The target was a dynein light chain from the Schistosomatidae, the family of the blood flukes, and the binder was a nanobody (VHH) of 119 residues.

Target sequence: MSFGKAVVKNADMEPVMQEDAVQIAAVAREKYEVDKDIATYIKQHFDRKYGRTWHCIVGKQYGSDVSHEERSFIYFFLGDRAILLYKSG

Starting nanobody: EVQLVESGGGLVQPGGSLRLSCAASGFDFFYYLMSWVRQAPGKGLEWVATIDDLGNVIDYVDSVKGRFTISRDNAKKSLYLQMNSLRAEDTAVYYCARISSLEGKKDYRGQGTLVTVSS

This is the structural model for those sequences.
């Protein structure tokens, strides 16, 4: 069994939450092929578990610049997808 | 050292039930998401279900939804899989696993417990 391995590029997030983020992303990629569906799955999990409002972007290649709440930001690669997850709201 | 020991497998008729257990040691169990994976004869590993550190279910593979229930007891460092309405296609070796999706972290699984669903 291989879910693929995530490489965290930048994070302001507790280690346990980082594990949660990458694991949920791995499950999302097992269930969905479309990037928007993957992003929705991850965002909804974090909203339910950690409170609103989280935002998630999934894609192969993009730039980003966001403002985020303390201890609520992670940017990582899972295979060929860059995944940005942060709380702002 | 990380150890995961599965038990509770056996021979059961279609429609029957089994409860699998997994005893964990050698790590801080209550900080980790835990999974069940299975391997049917002649097939690769299939993810079955994952539960988070707080006991909230993440998800199940579609083929077992409504029939299987993953749970954990952090005080006993134990993971469980309640399997109901078993079908022949559920025949597999079932593994308790600590799977990390982070690069540089190792996955762990036990030696497995065999579940055979047959008339």
């Amino acid at each position: 069994m291989s879910f693929g391995k995530a490489v965290v590029k930048n994070a302001d997030m507790e280690p346990v939450m980082q594990e949660d983020a990458v694991q949920i992303a791995a499950v999302a990629r097992e269930k969905y092929e479309v990037d928007k569906d993957i992003a929705t799955y991850i965002k909804q999990h974090f909203d339910r578990k950690y409170g609103r409002t989280w935002h998630c972007i999934v894609g192969k290649q993009y730039g980003s610049d966001v403002s985020h709440e303390e201890r609520s930001f992670i940017y990582f690669f899972l295979g060929d997808r860059a995944i940005l997850l942060y709380k702002s709201g | 050292e990380v150890q995961l020991v599965e038990s509770g497998g056996g021979l059961v008729q279609p429609g029957g039930s089994l409860r699998l257990s997994c005893a964990a040691s050698g790590f801080d169990f209550f900080y980790y998401l835990m999974s069940w994976v299975r391997q049917a004869p002649g097939k690769g590993l299939e993810w079955v279900a994952t539960i988070d550190d707080l006991g909230n279910v993440i998800d199940y593979v579609d083929s077992v939804k409504g029939r299987f229930t993953i749970s954990r007891d952090n005080a006993k460092k134990s993971l469980y899989l309640q399997m109901n309405s078993l079908r022949a296609e559920d025949t597999a070796v079932y593994y308790c696993a600590r799977i990390s999706s982070l690069e540089g972290k190792k996955d762990y699984r036990g030696q497995g417990t065999l579940v055979t669903v047959s008339s």

The site covered two helical stretches of the target, Pro15 to Glu30 and His45 to Tyr50, along with the N-terminal loop and strand from Met1 to Val8. In the starting design, CDR3 lay along target Lys5 to Val7 and reached the first helix, CDR2 aspartates paired with target Lys31 and Lys49, and framework residues covered target Met1. Numbering is sequential along each chain and follows no antibody scheme. All structures and outcomes here were predicted by computer, and none was measured in an experiment.

Each candidate was built from the best design so far, called the reference, and compared with it.

## Candidate 1

L54Y, S100Q and L102R scored far below the starting design. Binder Ser100 had hydrogen-bonded to target Lys5 and Glu19, Leu102 had rested against target Glu19 and Val22, and Leu54 had only grazed target Lys49. The candidate could not be placed reliably on the target, so a poor fit of the longer, polar CDR3 side chains was only a possible explanation.

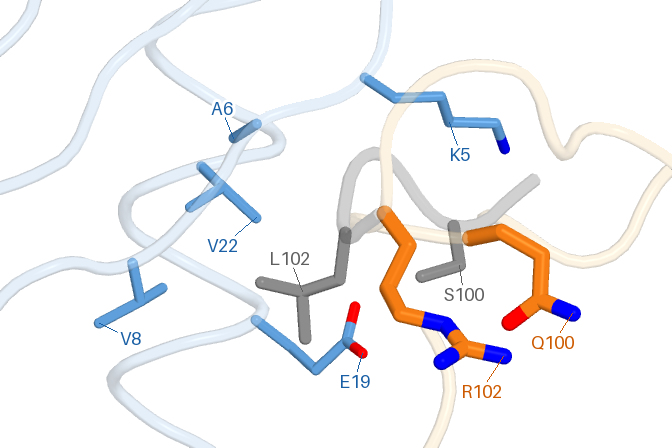
L102R and S100Q laid onto the earlier pose near target Lys5, Glu19 and Val22, with old side chains gray, new ones orange and target residues blue. Throughout, dashed lines are the polar contacts of just the one model drawn; the description keeps to bonds found in a majority of the models.

## Candidate 2

D52N, L102F and K105S reduced predicted binding. Asparagine removed the charge behind binder Asp52's salt bridge to target Lys49, while phenylalanine put a ring where leucine had met target Glu19 and Val22. Binder Lys105 had made a backbone hydrogen bond to target Lys5. With no dependable pose, the new contacts remained unknown.

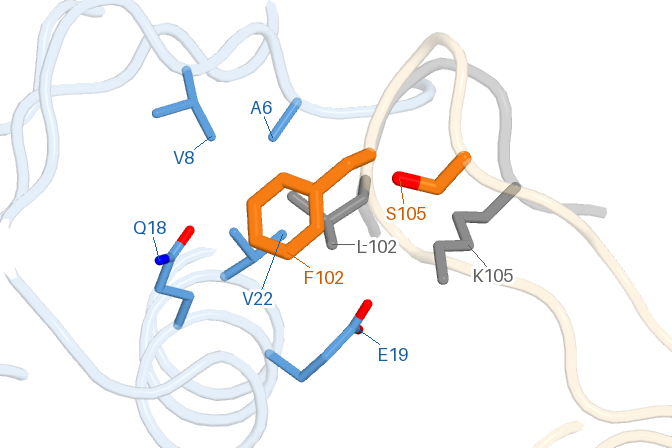
L102F and K105S beside target Ala6, Gln18, Glu19 and Val22.

## Candidate 3

With D52Y and I58H, computed binding went down sharply. In the reference, binder Asp52 paired with target Lys49 and binder Ile58 lay against target Ile24. Giving up both a charge pair and an aliphatic contact may have loosened CDR2, although the modelled complex was too uncertain to confirm it.

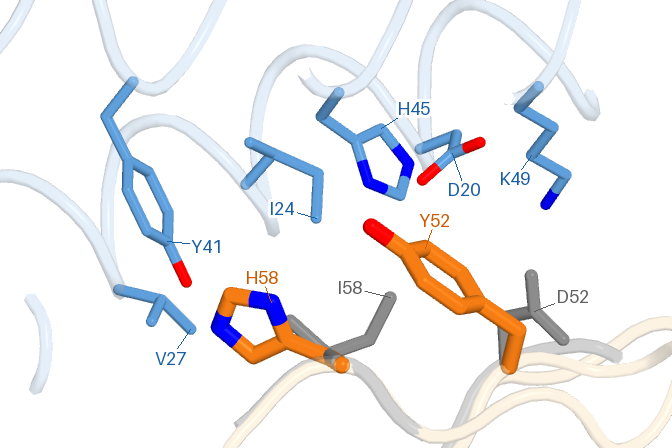
I58H and D52Y laid onto the earlier pose, near target Asp20, Ile24, Val27 and Lys49.

## Candidate 4

L33F and S101L were predicted to boost binding greatly. Binder Phe33 kept the leucine's contact with target Gln23 and also reached Ile24. Binder Leu101 traded the serine's hydrogen bond to target Gln23 for packing against Gln23 and Met1, retained the Val22 contact and backbone pairing with Ala6, and added a backbone hydrogen bond to Glu19.

The pose shifted, bringing binder Tyr31 and Tyr32 onto target Val16 and taking framework Val37 and Leu45 off target Met1. The larger hydrophobic side chains probably covered the helix better, though their contributions could not be separated. Both mutations were carried forward in the new reference.

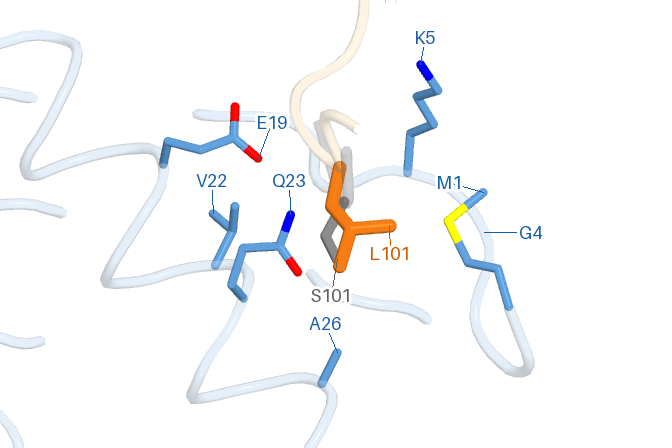
S101L among target Met1, Glu19, Val22 and Gln23.

## Candidate 5

F30D, N56D and D59N improved predicted binding, and all three were kept. Binder position 30 lost its contacts with target Lys49, position 56 had no stable partner before or after, and Asn59 gained a light touch on target Met1 and Glu30. These contacts explained little. The gain may have been indirect, since binder Val57 settled against target Ile24 and Val27, and binder Phe33 reached target Asp20.

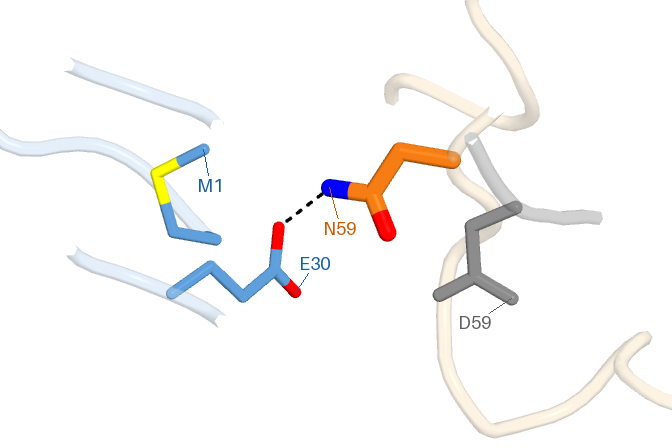
D59N near target Met1 and Glu30.

## Candidate 6

F33R and L102V scored below the reference. Binder Arg33 still met target Gln23 but lost the ring's contacts with Asp20 and Ile24. Binder Val102 lay against target Val8, whereas leucine had spanned Gln18, Glu19 and Val22. Both mutations thinned the packing on the first helix, a likely reason for the decline.

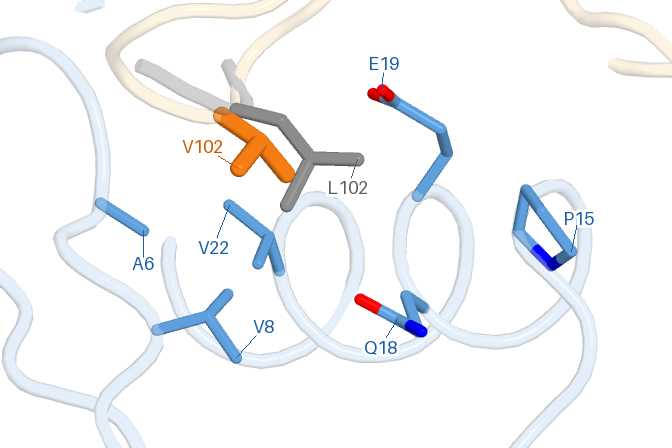
L102V with target Val8, Gln18, Glu19 and Val22.

## Candidate 7

N59K and K105G were expected to enhance affinity, and this candidate became the reference. Binder Lys59 only brushed target Glu30, and Gly105 gave up a faint contact with target Lys5, so neither offered a direct explanation. Elsewhere, binder Asp30 gained a backbone hydrogen bond to target Lys49, and binder Tyr31 packed against target Val16 and Tyr50. Better seating of CDR1 may have outweighed the packing lost at binder Val57 and Phe33.

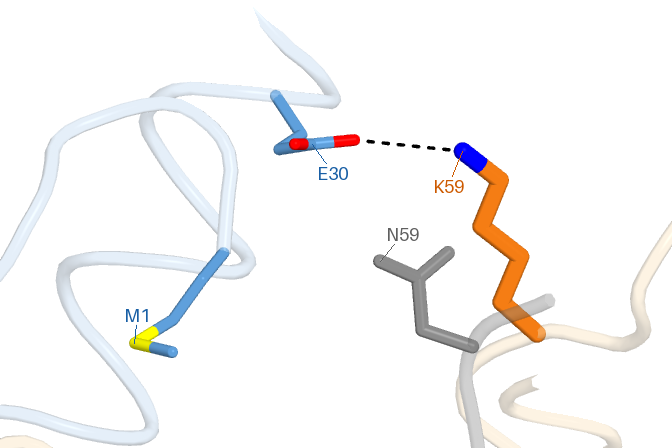
N59K near target Met1 and Glu30.

## Candidate 8

Computed binding went down with D28K, D53S and I99V. Binder Asp53 had formed a salt bridge with target Lys49 and a hydrogen bond to His45, whereas serine offered just a hydrogen bond to Lys49. Binder position 28 stayed out of steady contact, and Val99 preserved the backbone bond to target Gln23. The aspartate thus seemed worth having despite the like charge of target Asp20 nearby.

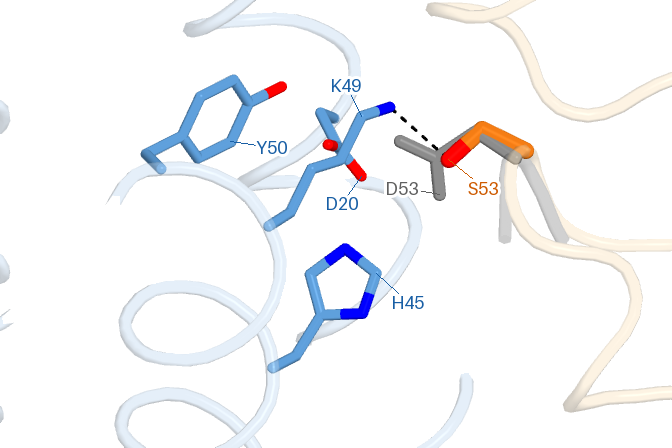
D53S among target Asp20, His45, Lys49 and Tyr50.

## Candidate 9

E103D and G104D left predicted binding essentially unchanged, and neither was kept. Binder Glu103's backbone pairing with target Ala6 gave way to glancing contacts with Lys5, Ala6 and Val7, while binder position 104 still had no stable partner. This part of CDR3 appeared to tolerate extra negative charge without profiting from it.

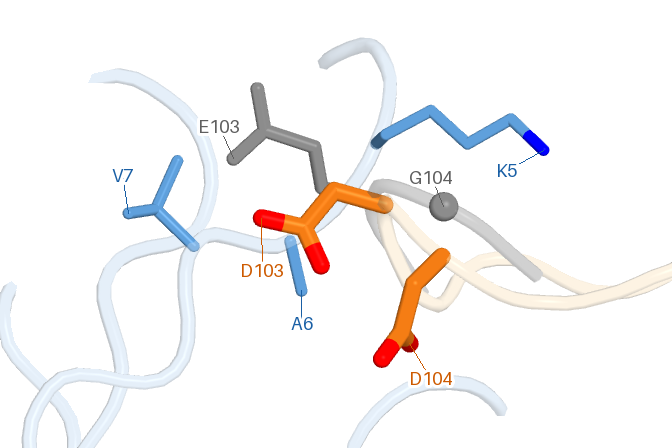
E103D and G104D alongside target Lys5, Ala6 and Val7.

## Candidate 10

F33V and G55I were predicted to diminish binding severely. Binder Val33 hardly reached target Gln23, where phenylalanine had covered both Gln23 and Ile24. Binder Ile55 made a new contact with target Glu30, but the pose moved and CDR1 lost contacts with target Val16, Lys49 and Tyr50. Either the missing ring or the bulk replacing glycine could have driven the move.

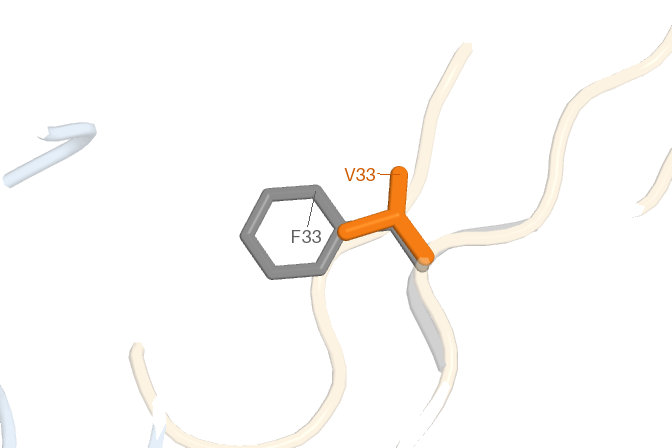
F33V with the old binder laid onto the new pose and no target residue close enough to draw.

## Candidate 11

D52Y and I99R scored far below the reference. Binder position 52 exchanged a marginal contact with target His45 for equally marginal ones with Met1 and Glu30, and binder Arg99 kept the backbone bond to target Gln23. The losses appeared in CDR1, where Asp30, Tyr31 and Phe33 lost contacts with target Lys49, Tyr50 and Ile24, respectively. The larger side chains may have disturbed that neighbouring loop.

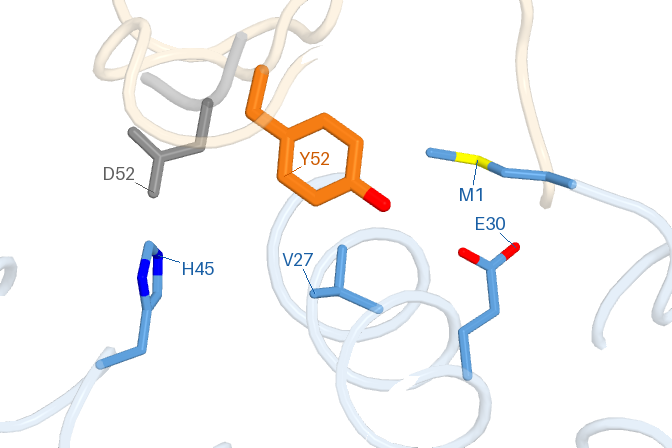
D52Y with target Met1, Val27, Glu30 and His45.

## Candidate 12

D28T, D53S and G105S were expected to reduce affinity. Binder Ser53 left target His45 and Lys49 and merely skimmed Val27, while binder Leu54 came off target Arg48. Binder position 28 remained unengaged. Target Lys5 gained a backbone hydrogen bond with binder Ser105 and a salt bridge with binder Asp107, apparently too little to offset the losses on the second helix.

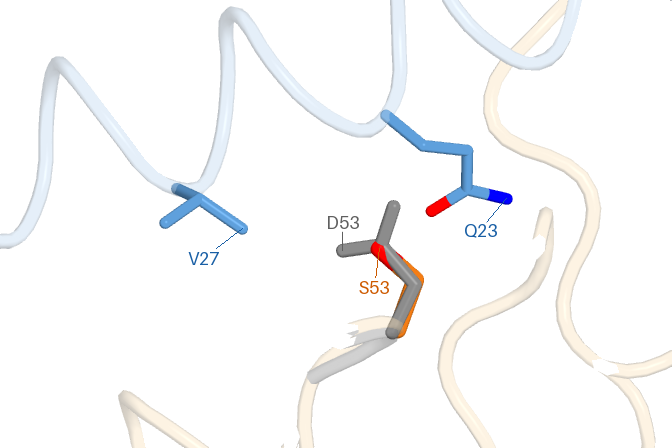
D53S near target Gln23 and Val27, with the old binder laid onto the new pose.

## Candidate 13

Predicted binding fell steeply with D53H, K59R and I99T. In an altered pose, binder His53 lay against target Val27 and Glu30, away from the aspartate's partners His45 and Lys49. Binder Arg59 found no stable contact, and Thr99 retained the backbone bond to target Gln23. Binder Asp28 now paired with target Lys49, but binder Tyr31 left target Val16 and Tyr50, suggesting that a salt bridge alone could not replace the earlier arrangement.

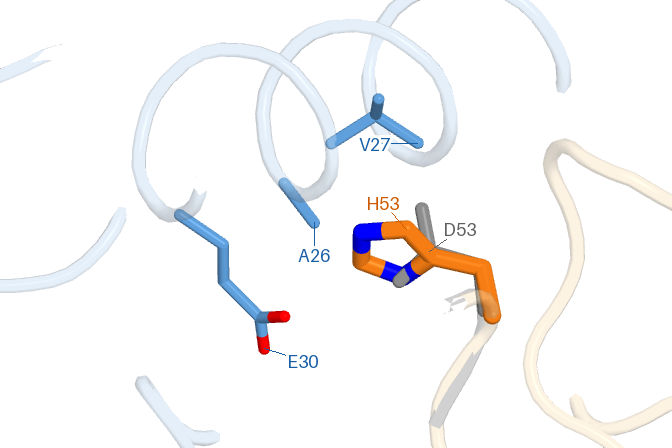
D53H near target Ala26, Val27 and Glu30, with the old binder laid onto the new pose.

## Candidate 14

D30R, I99L and S100T lowered computed binding. The two conservative CDR3 mutations preserved the hydrogen bonds to target Gln23, Lys5 and Glu19. Binder Arg30, however, lost the backbone bond to target Lys49, and the reference's salt bridge between binder Asp56 and target Arg48 disappeared. A positive charge was plausibly unwelcome beside this basic patch.

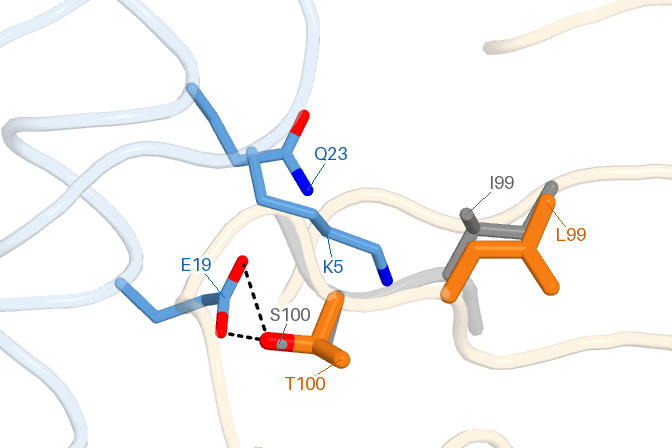
S100T and I99L beside target Lys5, Glu19 and Gln23.

## Candidate 15

D53S and D107I scored below the reference. Binder Ser53 hydrogen-bonded to target Asp20 and His45 and made a backbone bond to Lys49, but could not supply the salt bridge. Binder Ile107 lost a slight contact with target Lys5, and the backbone bonds from binder Ser100 and Leu101 to target Lys5 and Ala6 also went. The cost could have come from either loop.

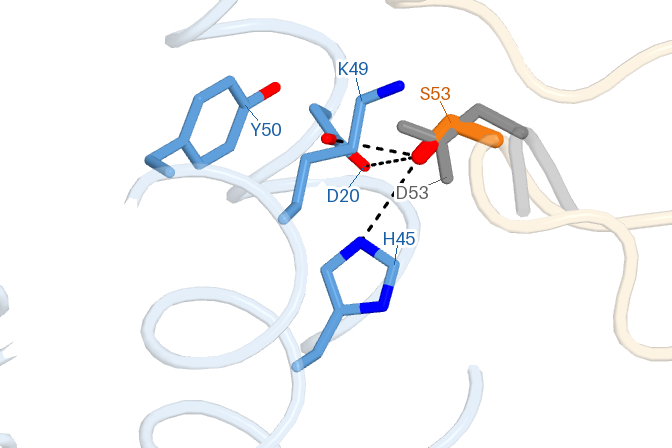
D53S with target Asp20, His45, Lys49 and Tyr50.

## Candidate 16

D30S and D107T were predicted to diminish binding. Binder Ser30 maintained the backbone bond to target Lys49, whereas Thr107 no longer touched target Lys5. As in the previous candidate, binder Ser100 and Leu101 lost their backbone bonds to target Lys5 and Ala6. The repetition suggested that Asp107 helped hold CDR3 against the target's N-terminal loop, despite its own faint contact.

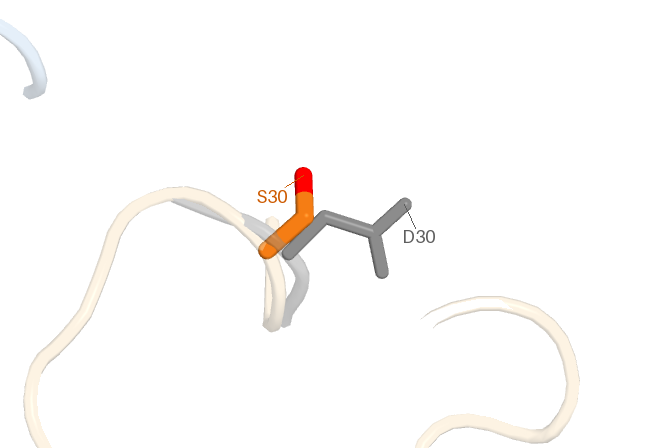
D30S, with no target residue near enough to be shown.

## Candidate 17

Predicted binding was reduced by D30W and D56M. Binder Trp30 had no lasting contact, where aspartate had made a backbone bond to target Lys49. Binder Met56 only grazed target Arg48 in place of a salt bridge, and binder Asp53 and Leu54 lost contacts with target His45 and Arg48. Hydrophobic bulk seemed a poor substitute for acidic groups near these basic residues.

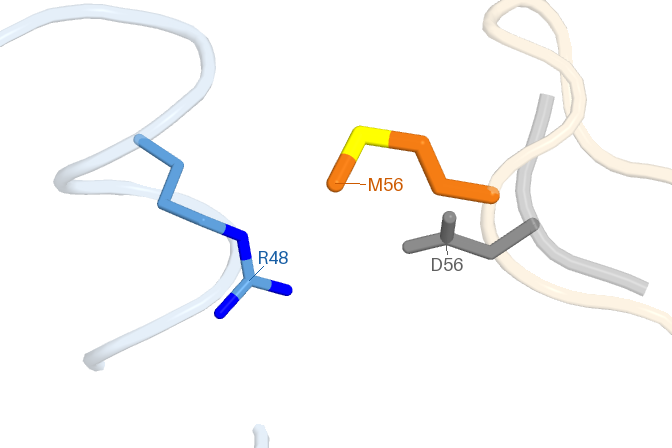
D56M beside target Arg48.

## Candidate 18

F33A, L102P and E103D sent computed binding far down, and no trustworthy pose emerged. Alanine removed the ring that had covered target Gln23 and Ile24. Proline replaced the leucine lying on target Gln18, Glu19 and Val22, and may have distorted CDR3 where its backbone paired with target Ala6. Since E103D had been tolerated alongside G104D, the other two mutations were the likelier causes.

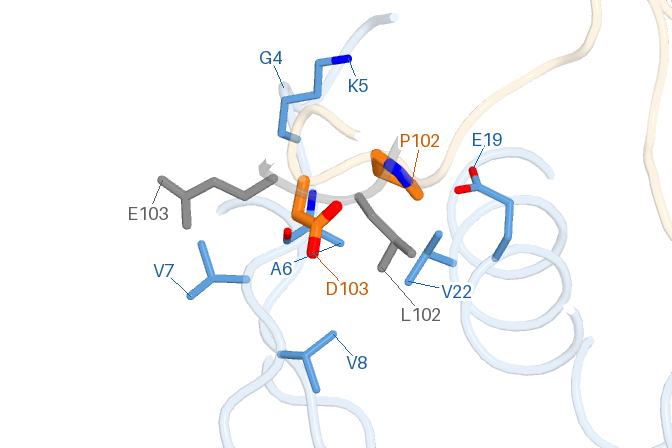
L102P and E103D laid onto the earlier pose, near target Lys5, Ala6, Glu19 and Val22.

## Candidate 19

Y32S and S100N were expected to reduce affinity greatly. Binder Ser32 lost the tyrosine's packing against target Val16, while Asn100 kept the hydrogen bonds to target Lys5 and Glu19 and added packing on Glu19. The binder changed position, and its Tyr31 left target Val16 and Tyr50. Loss of aromatic cover over Val16 was the more apparent explanation, though neither mutation was tested alone.

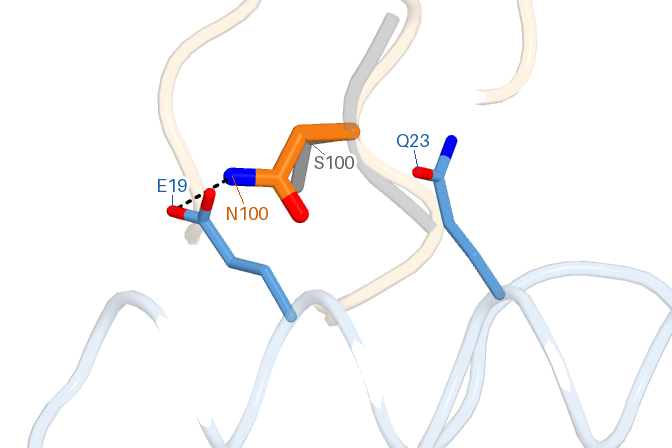
S100N beside target Glu19 and Gln23.

## The best design and what the target favored

Candidate 7 was the best design overall and scored far above the start, with a confidently predicted interface. It differed from the start by F30D, L33F, N56D, D59K, S101L and K105G.

Final nanobody: EVQLVESGGGLVQPGGSLRLSCAASGFDFDYYFMSWVRQAPGKGLEWVATIDDLGDVIKYVDSVKGRFTISRDNAKKSLYLQMNSLRAEDTAVYYCARISLLEGGKDYRGQGTLVTVSS

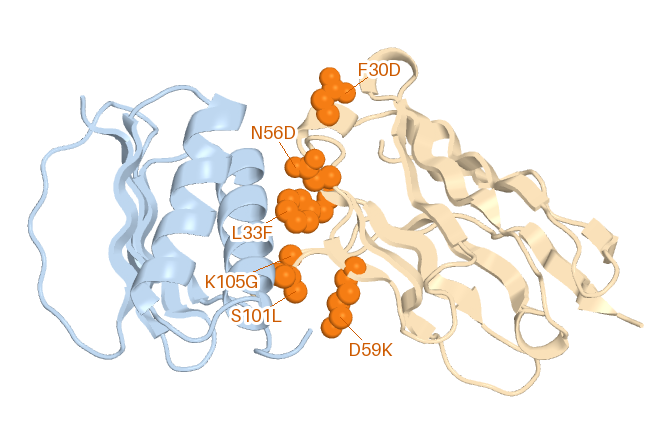
The whole final complex, with the target pale blue, the binder pale orange and side chains that differ from the start as orange spheres.

Every candidate combined mutations, so preferences at single positions remained inferences. On the first helix, the predictions favored aromatic and aliphatic cover: binder Tyr31 and Tyr32 on target Val16, binder Phe33 on target Gln23 and Ile24, binder Leu101 between target Met1 and Gln23, and binder Leu102 on target Gln18, Glu19 and Val22.

At the second helix they favored acidic residues, with binder Asp53 pairing with target Lys49, binder Asp56 with target Arg48, and binder Asp30 nearby, while binder Leu54 supplied packing. Along the target's N-terminal loop, they favored a CDR3 whose backbone could bond to Lys5 and Ala6, with a small polar serine at binder position 100 and aspartate at 107.

The predictions argued against shrinking the rings at binder positions 32 and 33, placing arginine at 30, 33, 99 or 102, removing the negative charge at 53, 56 or 107, putting tyrosine at 52, or otherwise replacing Leu102. Above all, they favored holding both helices and the N-terminal loop at once, since new contacts elsewhere did not rescue candidates whose CDR1 had slipped off target Val16 and Tyr50.